# Nanobody side chains at the surface of a ribbon-helix-helix protein

The target is a ribbon-helix-helix domain-containing protein from Alphaproteobacteria. The site consists mainly of two helical stretches, one rich in leucine, plus nearby loop residues.

Target sequence: MSSDVRKRSVTIAGHRTSFSLEDAFWSELQGIATRRDMAIAELVAEVDEGRDGNLSSALRLYVLANLQGRLGRDRDPDMPSGHEEAPEDQ

Starting nanobody (VHH, 117 residues): QLQLVESGGGLVQAGGSLRLSCTASGSTYDMGWFRQGPGKEREFVASISWDGSITYYVDSVKGRFTISRDNAKNTLYLQMNSLKSEDTAVYYCAAIGIEGNRFEYHWGKGTRVTVSS

The two are predicted to dock like this:
């Protein structure tokens, strides 16, 4: 279910680090790591190092910040060709 | 499934104004407007972050168009002032939402704006 929060873990410098994220946020975080040519654990460690609060919250905010401006820059190479159906009733 | 319904398009004289609206069937993250003019590719117009704090505009509309949102009504707006013939296009609402386990882009069907000289 898209709203389900799941516990997840990565290993950072030999230490197991746990956090909780919804599936969509987790998938997006993995996508960000791929685009940055980083392992997911490296990205989590980067966020953990700079966080000013709970890691799960920091990761969620990190994902939201990365979503901001994507539409504005429209560098989304995977944006679908869009729907082809303009309103016909003009 | 998230649906986006645009309204407010129509025929207007150059120099005039129109206000476009887009109502979402549920909560969204970032939203924006794109347009496709006759014989042209779809282009970005403006976007706004989920909390309204960050906006972006294509240079050709800066100072003339204003994007805003009312999250209590799940509604996105585009105020278009000082309209020019080159603004003639089908305007599409876009939003980032969650479908299943992923953030997905969602698109409205568009609303036609025609600016007569």
């Amino acid at each position: 279910m898209s709203s389900d929060v799941r516990k997840r873990s990565v290993t950072i410098a030999g230490h197991r680090t746990s956090f909780s994220l919804e599936d969509a946020f987790w998938s997006e975080l993995q996508g960000i790591a791929t685009r940055r040519d980083m392992a997911i654990a490296e990205l989590v460690a980067e966020v953990d190092e700079g966080r000013d609060g709970n890691l799960s919250s920091a990761l969620r905010l990190y994902v939201l910040a990365n979503l901001q401006g994507r539409l504005g820059r429209d560098r989304d190479p995977d944006m679908p060709s869009g729907h082809e159906e303009a309103p016909e009733d003009q | 499934q998230l649906q986006l319904v645009e309204s407010g398009g129509g025929l207007v004289q150059a120099g005039g104004s129109l206000r476009l609206s887009c109502t979402a069937s549920g909560s969204t993250y970032d939203m924006g407007w794109f347009r496709q003019g006759p014989g042209k590719e779809r282009e970005f117009v403006a976007s706004i972050s989920w909390d309204g704090s960050i906006t972006y505009y294509v240079d050709s509309v800066k100072g003339r168009f204003t994007i805003s949102r009312d999250n209590a009504k799940n509604t996105l707006y585009l105020q278009m002032n000082s309209l020019k013939s080159e603004d003639t296009a089908v305007y599409y609402c876009a939003a980032i939402g969650i479908e299943g386990n992923r953030f997905e882009y969602h698109w409205g069907k568009g609303t036609r704006v025609t600016v007569s000289s």

Numbering runs sequentially along each chain rather than following an antibody scheme. Every structure and binding effect described here is computed, not measured.

At the start, binder Phe103 lies across target Ala24, Phe25, Glu28, Val63 and Leu67. Binder Tyr29 and Trp50 meet target Leu64, while binder Phe34 and Ile96 meet target Leu71. Each candidate is built on the best design so far, called the reference, and compared with it.

## Along the helix from Leu61 to Leu71

Candidate 1, Tyr56Arg with Tyr105Lys, is expected to be a stronger binder than the start. Binder Tyr105 only grazes target Arg70 and Asp76, whereas the lysine rests against target Leu71, plausibly through its flexible hydrocarbon stem. Binder position 56 stays peripheral, brushing target Arg73 before and Gln68 and Gly72 after. Neither replacement is tested alone, and both enter the reference.

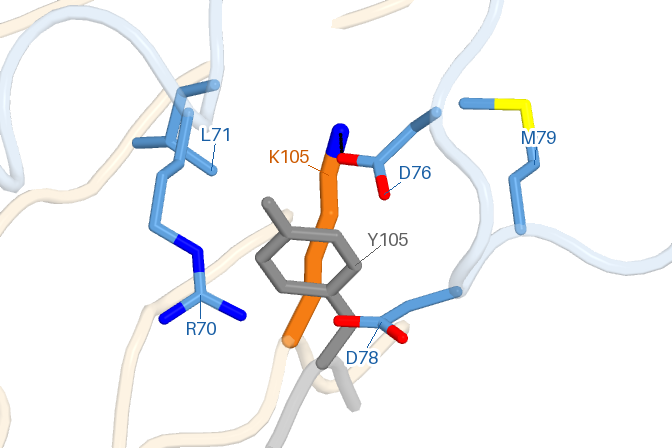
Tyr105Lys near target Arg70, Leu71 and Asp76, with the old side chain gray, the new one orange and target residues blue. Only one of the repeated predictions is pictured each time, with dashes for its possible hydrogen bonds; the discussion ignores those that don't recur across predictions.

Candidate 2 pairs Ser47Ile with Trp50Met and is expected to hurt. The nanobody sits differently: its residue 47 leaves target Leu71 for Leu61 and Leu64, which the tryptophan covers in the reference, and the methionine finds no stable partner. Losing a broad ring over those leucines may be the cost, though the isoleucine could also contribute.

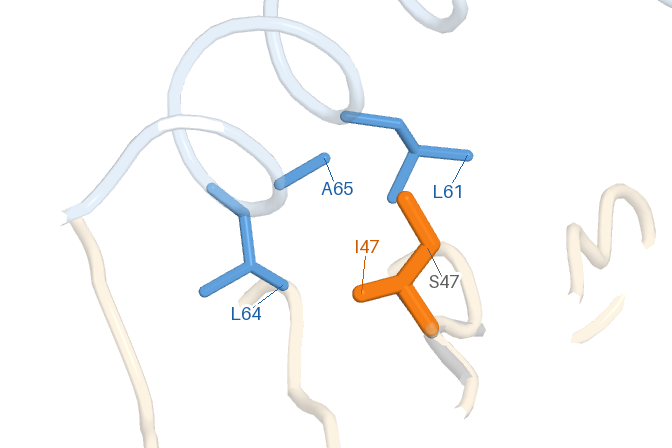
Ser47Ile near target Leu61, Leu64 and Ala65, with the old binder laid onto the new pose.

In candidate 3, Arg56Tyr and Lys105Arg are predicted to be tolerated, without a gain. In a shifted pose, binder Arg105 keeps target Leu71, reaches Asp74 and Asp76, and hydrogen bonds to the backbone of Arg70 and Asp74. Binder Tyr56 remains marginal. Extra contacts need not improve a design, and the reference stays.

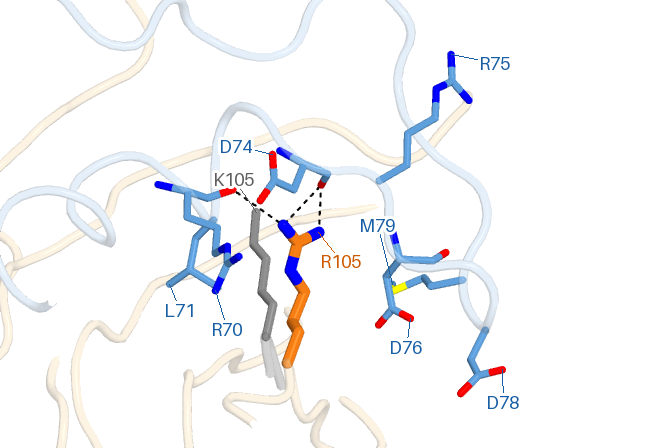
Lys105Arg beside target Arg70, Leu71, Asp74 and Asp76.

Candidate 4, Ile96Gly with Lys105Arg, is far less likely to bind, by the model. Both original residues touch target Leu71, but the variant cannot be placed reliably. Since Arg105 is tolerated in candidate 3, suspicion falls on the glycine, which removes a hydrophobic side chain and may loosen the binder's third hypervariable loop.

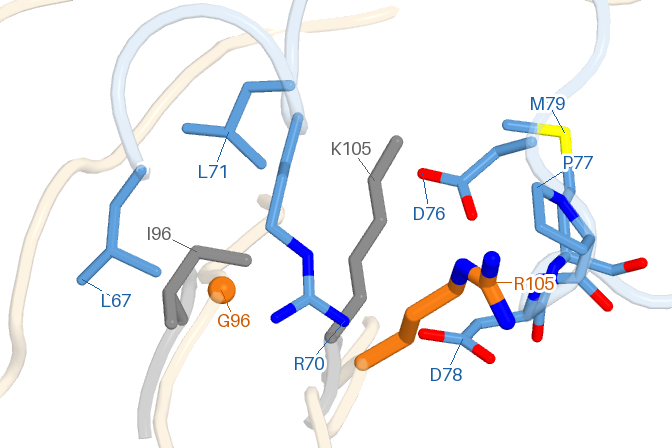
Lys105Arg and Ile96Gly near target Leu67, Arg70 and Leu71, with the variant laid onto the earlier pose.

## Around Leu64, Leu67 and Gln68

Candidate 5 brings Asp30Pro and Ala94Ile, which together are expected to help greatly. Binder Asp30 touches target Gln68 and hydrogen bonds to its backbone; proline gives up that bond but spans Leu67, Gln68 and Leu71. Binder Ile94 presses on Leu71, which the alanine scarcely reaches. Nonpolar side chains plausibly suit these leucines better than a carboxylate does.

The pose also adjusts. Binder Ser49 and Ile54 gain backbone hydrogen bonds to target Gln68, and binder Arg42 meets target Pro87, while a few contacts lapse, including binder Lys105 with target Leu71. Both replacements are carried forward.

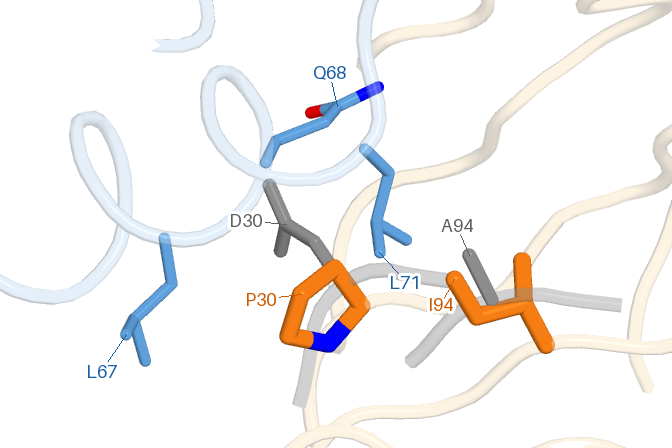
Asp30Pro and Ala94Ile with target Leu67, Gln68 and Leu71.

With Trp50Arg and Phe103Leu, candidate 6 is expected to be a weaker binder than this new reference. Binder Arg50 loses the tryptophan's contact with target Leu64. Binder Leu103 keeps target Ala24, Phe25 and Leu67 but not Glu28, and as the pose moves, binder Pro30 leaves both its leucines. Either lost ring could be responsible.

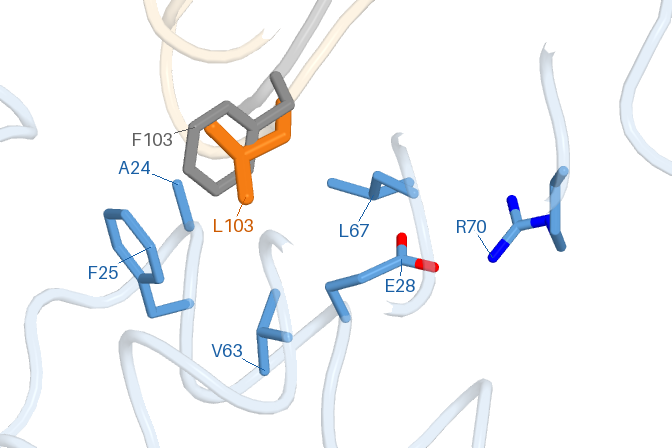
Phe103Leu among target Ala24, Phe25, Glu28 and Leu67.

Candidate 7, Tyr29Met with Pro30Met, is predicted to be severely damaging. Binder residue 29 still touches target Leu64, while residue 30 trades Leu71 for Leu64. The shifted binder loses its Ser49 bond to target Gln68 and its Ile96 contacts with Leu67 and Arg70. Methionine is nonpolar too, so shape and rigidity may matter here.

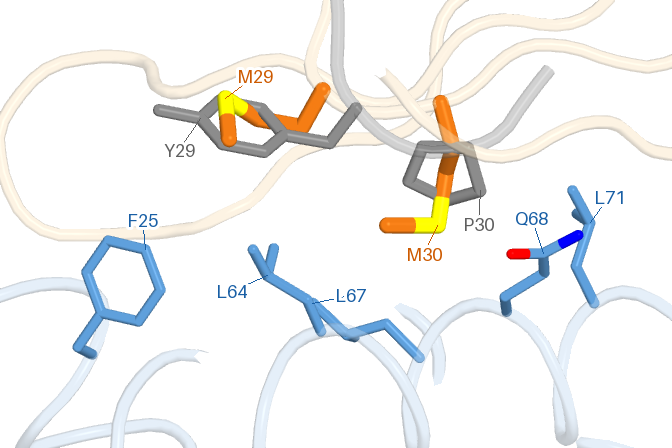
Pro30Met and Tyr29Met near target Leu64, Leu67, Gln68 and Leu71.

Met31Val and Arg56Ser make candidate 8 much less likely to bind, by the model. In the reference, binder Met31 only skims target Leu71, and binder Arg56 skims Gln68 and Gly69. Such slight contacts do not explain why the variant has no dependable placement. An effect on the nanobody's own structure is possible.

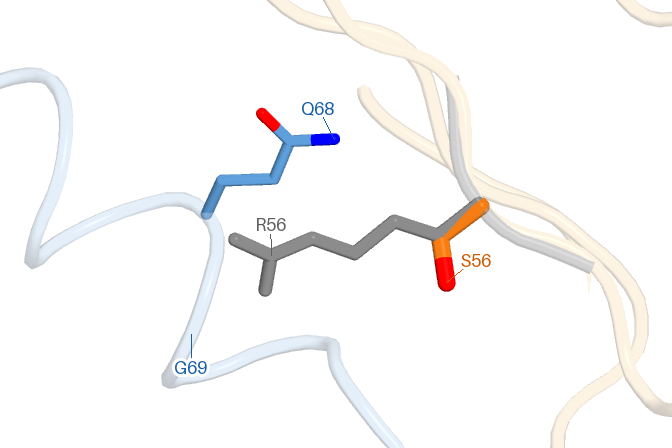
Arg56Ser near target Gln68 and Gly69, with the variant laid onto the earlier pose.

Candidate 9 combines Tyr29Asn and Ile54Val and is expected to hurt. Binder Tyr29 lies against target Leu64, whereas the small, polar asparagine hardly reaches it. Binder Val54 retains the backbone bond to target Gln68, although Ser49 loses its own. Poorer cover of Leu64 is a reasonable explanation.

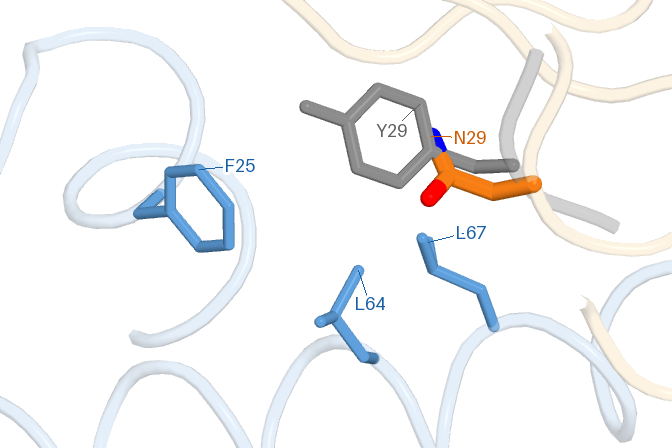
Tyr29Asn beside target Phe25, Leu64 and Leu67.

Candidate 10, Pro30Met with Asn101Ile, is expected to bind more weakly. Binder Met30 again exchanges target Leu71 for Leu64 in a shifted pose, and binder residue 101 keeps target Asp23 but loses Met1. The resemblance to candidate 7 suggests that methionine substitutes poorly for proline, though it is never tested alone.

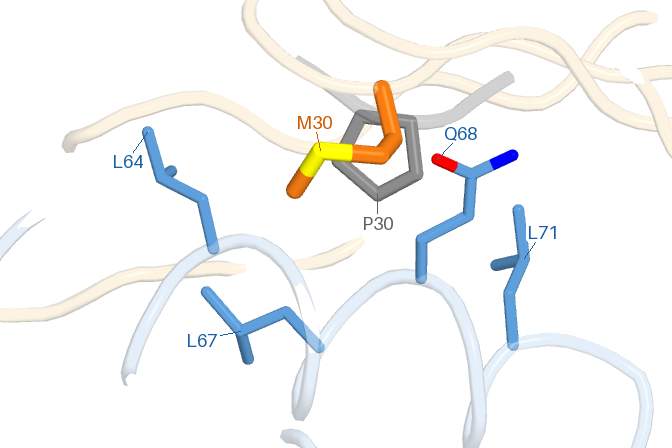
Pro30Met with target Leu64, Leu67, Gln68 and Leu71.

## The helix end, from Gln68 to Gly72

For candidate 11, Ile54Val and Arg56Tyr are predicted to be tolerated, leaving the reference in place. Binder residue 54 keeps its bond to target Gln68, as one might expect of a backbone interaction, and Tyr56 moves into fuller contact with that glutamine. The binder's Ser49 bond and Arg42 contact disappear, so neither looks essential. This also points to Tyr29Asn as the likelier liability in candidate 9.

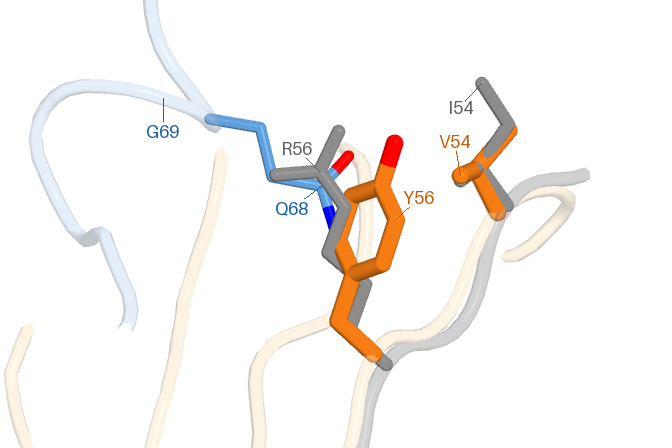
Arg56Tyr and Ile54Val near target Gln68 and Gly69.

Candidate 12, Ile94Ala with Lys105Arg, is expected to bind about as well as the reference and is not adopted. After a shift, even alanine at binder position 94 contacts target Leu71. Binder Lys105 has a backbone bond to target Arg70 and a salt bridge with Glu84; arginine instead bonds to the backbone of Leu71 and Arg73. Ile94 thus appears dispensable, hinting that proline supplies much of candidate 5's gain.

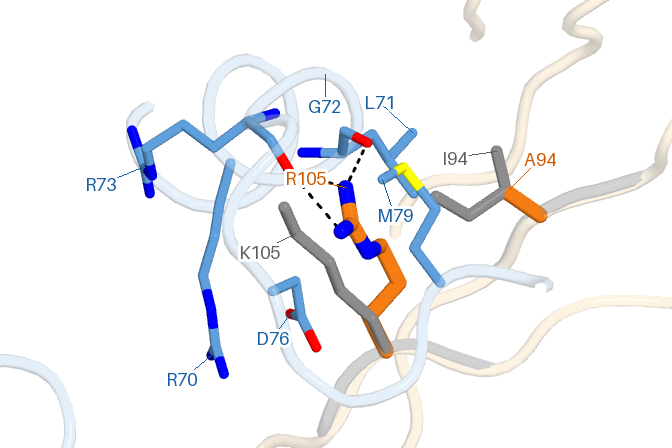
Lys105Arg and Ile94Ala near target Arg70, Leu71 and Arg73, with the old binder laid onto the new pose.

Pro30Arg and Gly100Pro, in candidate 13, are expected to hurt badly. No reliable complex emerges. Arginine puts a long, charged side chain where binder Pro30 fits against target Leu67, Gln68 and Leu71. Binder Gly100 has no lasting target contact, but proline there could distort its loop.

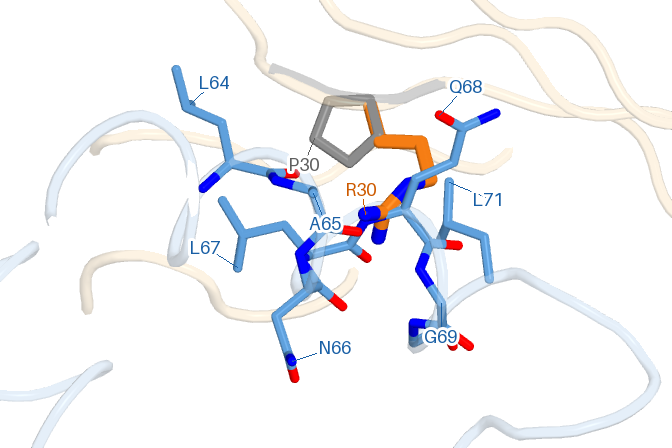
Pro30Arg near target Leu67, Gln68 and Leu71, with the variant laid onto the earlier pose.

Candidate 14 carries Pro30Tyr and Ile98Leu and is predicted to be a far weaker binder. Its position on the target is likewise uncertain. Tyrosine may be too bulky for the proline's niche, although altered branching at binder residue 98, which meets target Ala24 in the reference, may contribute.

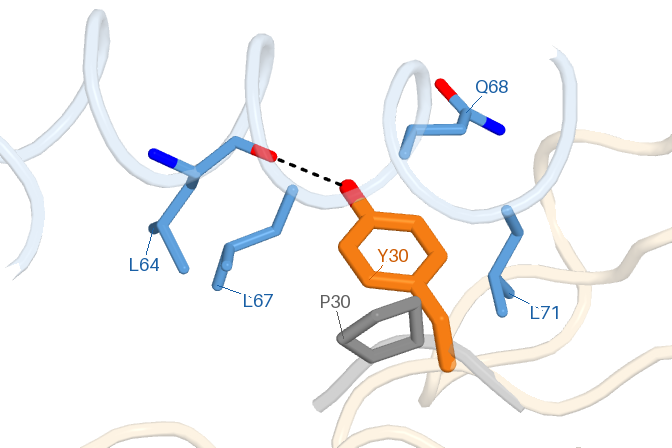
Pro30Tyr beside target Leu64, Leu67, Gln68 and Leu71.

## The Ala24 patch and the interface margins

In candidate 15, Ile48Met and Gly100Lys are predicted to be neutral and are not kept. Binder residue 48 only brushes target Gln68 in either form, and residue 100 still has no consistent partner. Glycine therefore seems unnecessary at 100.

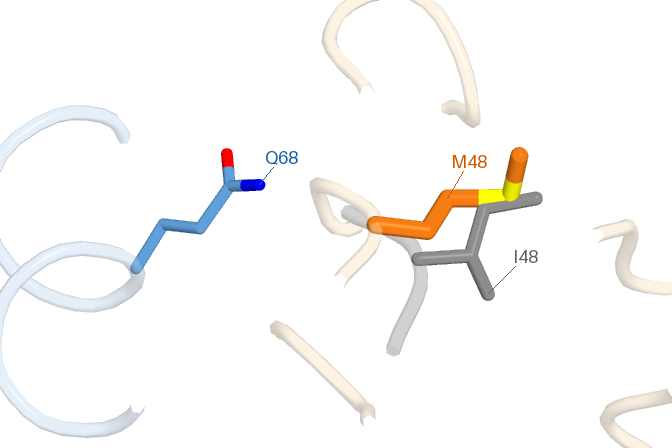
Ile48Met near target Gln68.

Candidate 16, Arg56Lys with Ile98Val, is about as likely to bind as the reference, by the model, so the reference stands. Binder Lys56 stays at the fringe of target Gln68, and Val98 preserves the contact with target Ala24 despite a shift. Valine shares isoleucine's branching, which may be enough here.

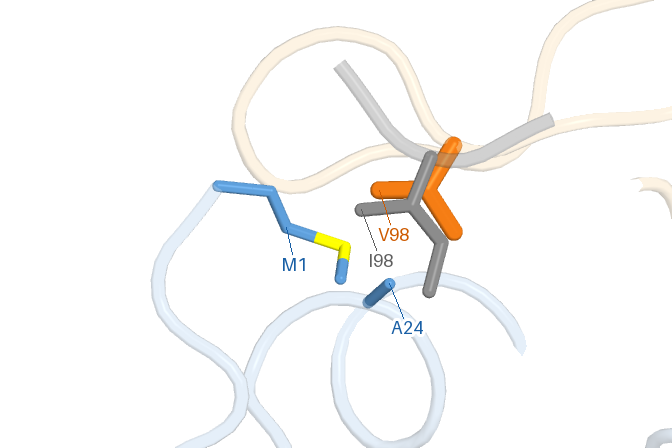
Ile98Val with target Met1 and Ala24.

Candidate 17, Ser53Thr with Phe103Leu, is predicted to be damaging. Binder residue 53 makes no persistent contact before or after. As in candidate 6, Leu103 misses target Glu28, and binder Pro30 slips off target Leu67 and Leu71. The repetition suggests that the phenyl ring helps seat the whole nanobody.

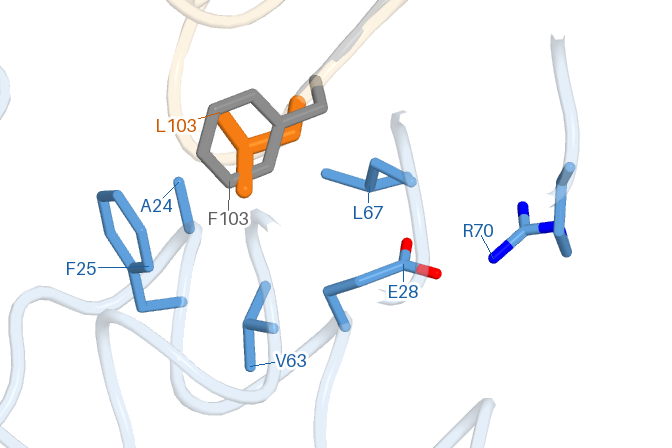
Phe103Leu near target Ala24, Phe25, Glu28 and Leu67.

Met31Val with Gly32Leu, candidate 18, is expected to hurt severely. Both original binder residues only graze target Leu71, and the variant has no trustworthy pose, so contacts say little. Valine at 31 is shared with candidate 8 and may disturb the fold, while leucine at 32 could crowd its surroundings.

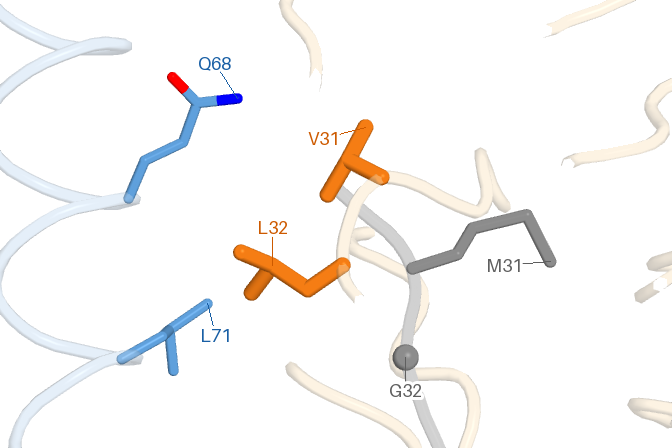
Gly32Leu and Met31Val near target Gln68 and Leu71.

## The interface as a whole

The best-ranked design is candidate 5, carrying Asp30Pro, Tyr56Arg, Ala94Ile and Tyr105Lys. It is expected to be a far stronger binder than the start, with moderate confidence in its predicted interface.

Final sequence: QLQLVESGGGLVQAGGSLRLSCTASGSTYPMGWFRQGPGKEREFVASISWDGSITRYVDSVKGRFTISRDNAKNTLYLQMNSLKSEDTAVYYCIAIGIEGNRFEKHWGKGTRVTVSS

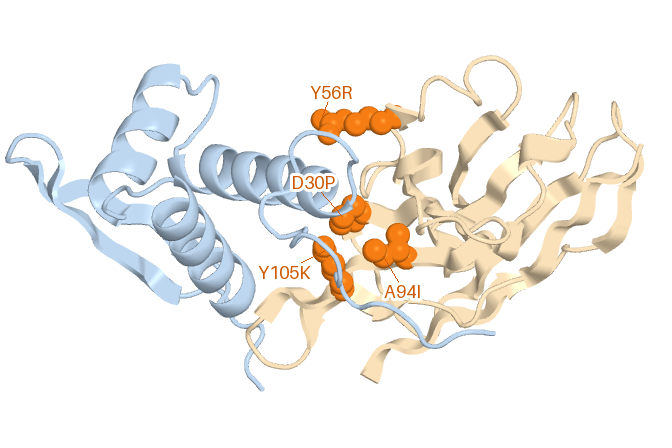
The whole final complex, with the target pale blue, the binder pale orange and side chains that differ from the start as orange spheres.

The predictions favor close nonpolar cover of target Leu64, Leu67 and Leu71. On the binder, that means compact proline at 30, hydrophobic Ile96, aromatic Tyr29 and Trp50 over Leu64, and Phe103 bridging to the target's Ala24 patch. Binder Phe34 and Phe44 further surround Leu71, and hydrogen bonds engage target Gln68. Lysine or arginine suits binder position 105, isoleucine or valine suits 54 and 98, and positions 48, 56, 94 and 100 allow some variation.

Because the replacements come in pairs, individual blame remains an inference. Still, the predictions favor avoiding long or bulky side chains at 30, glycine at 96, loss of the rings at 29, 50 and 103, and changes to Met31 and Gly32.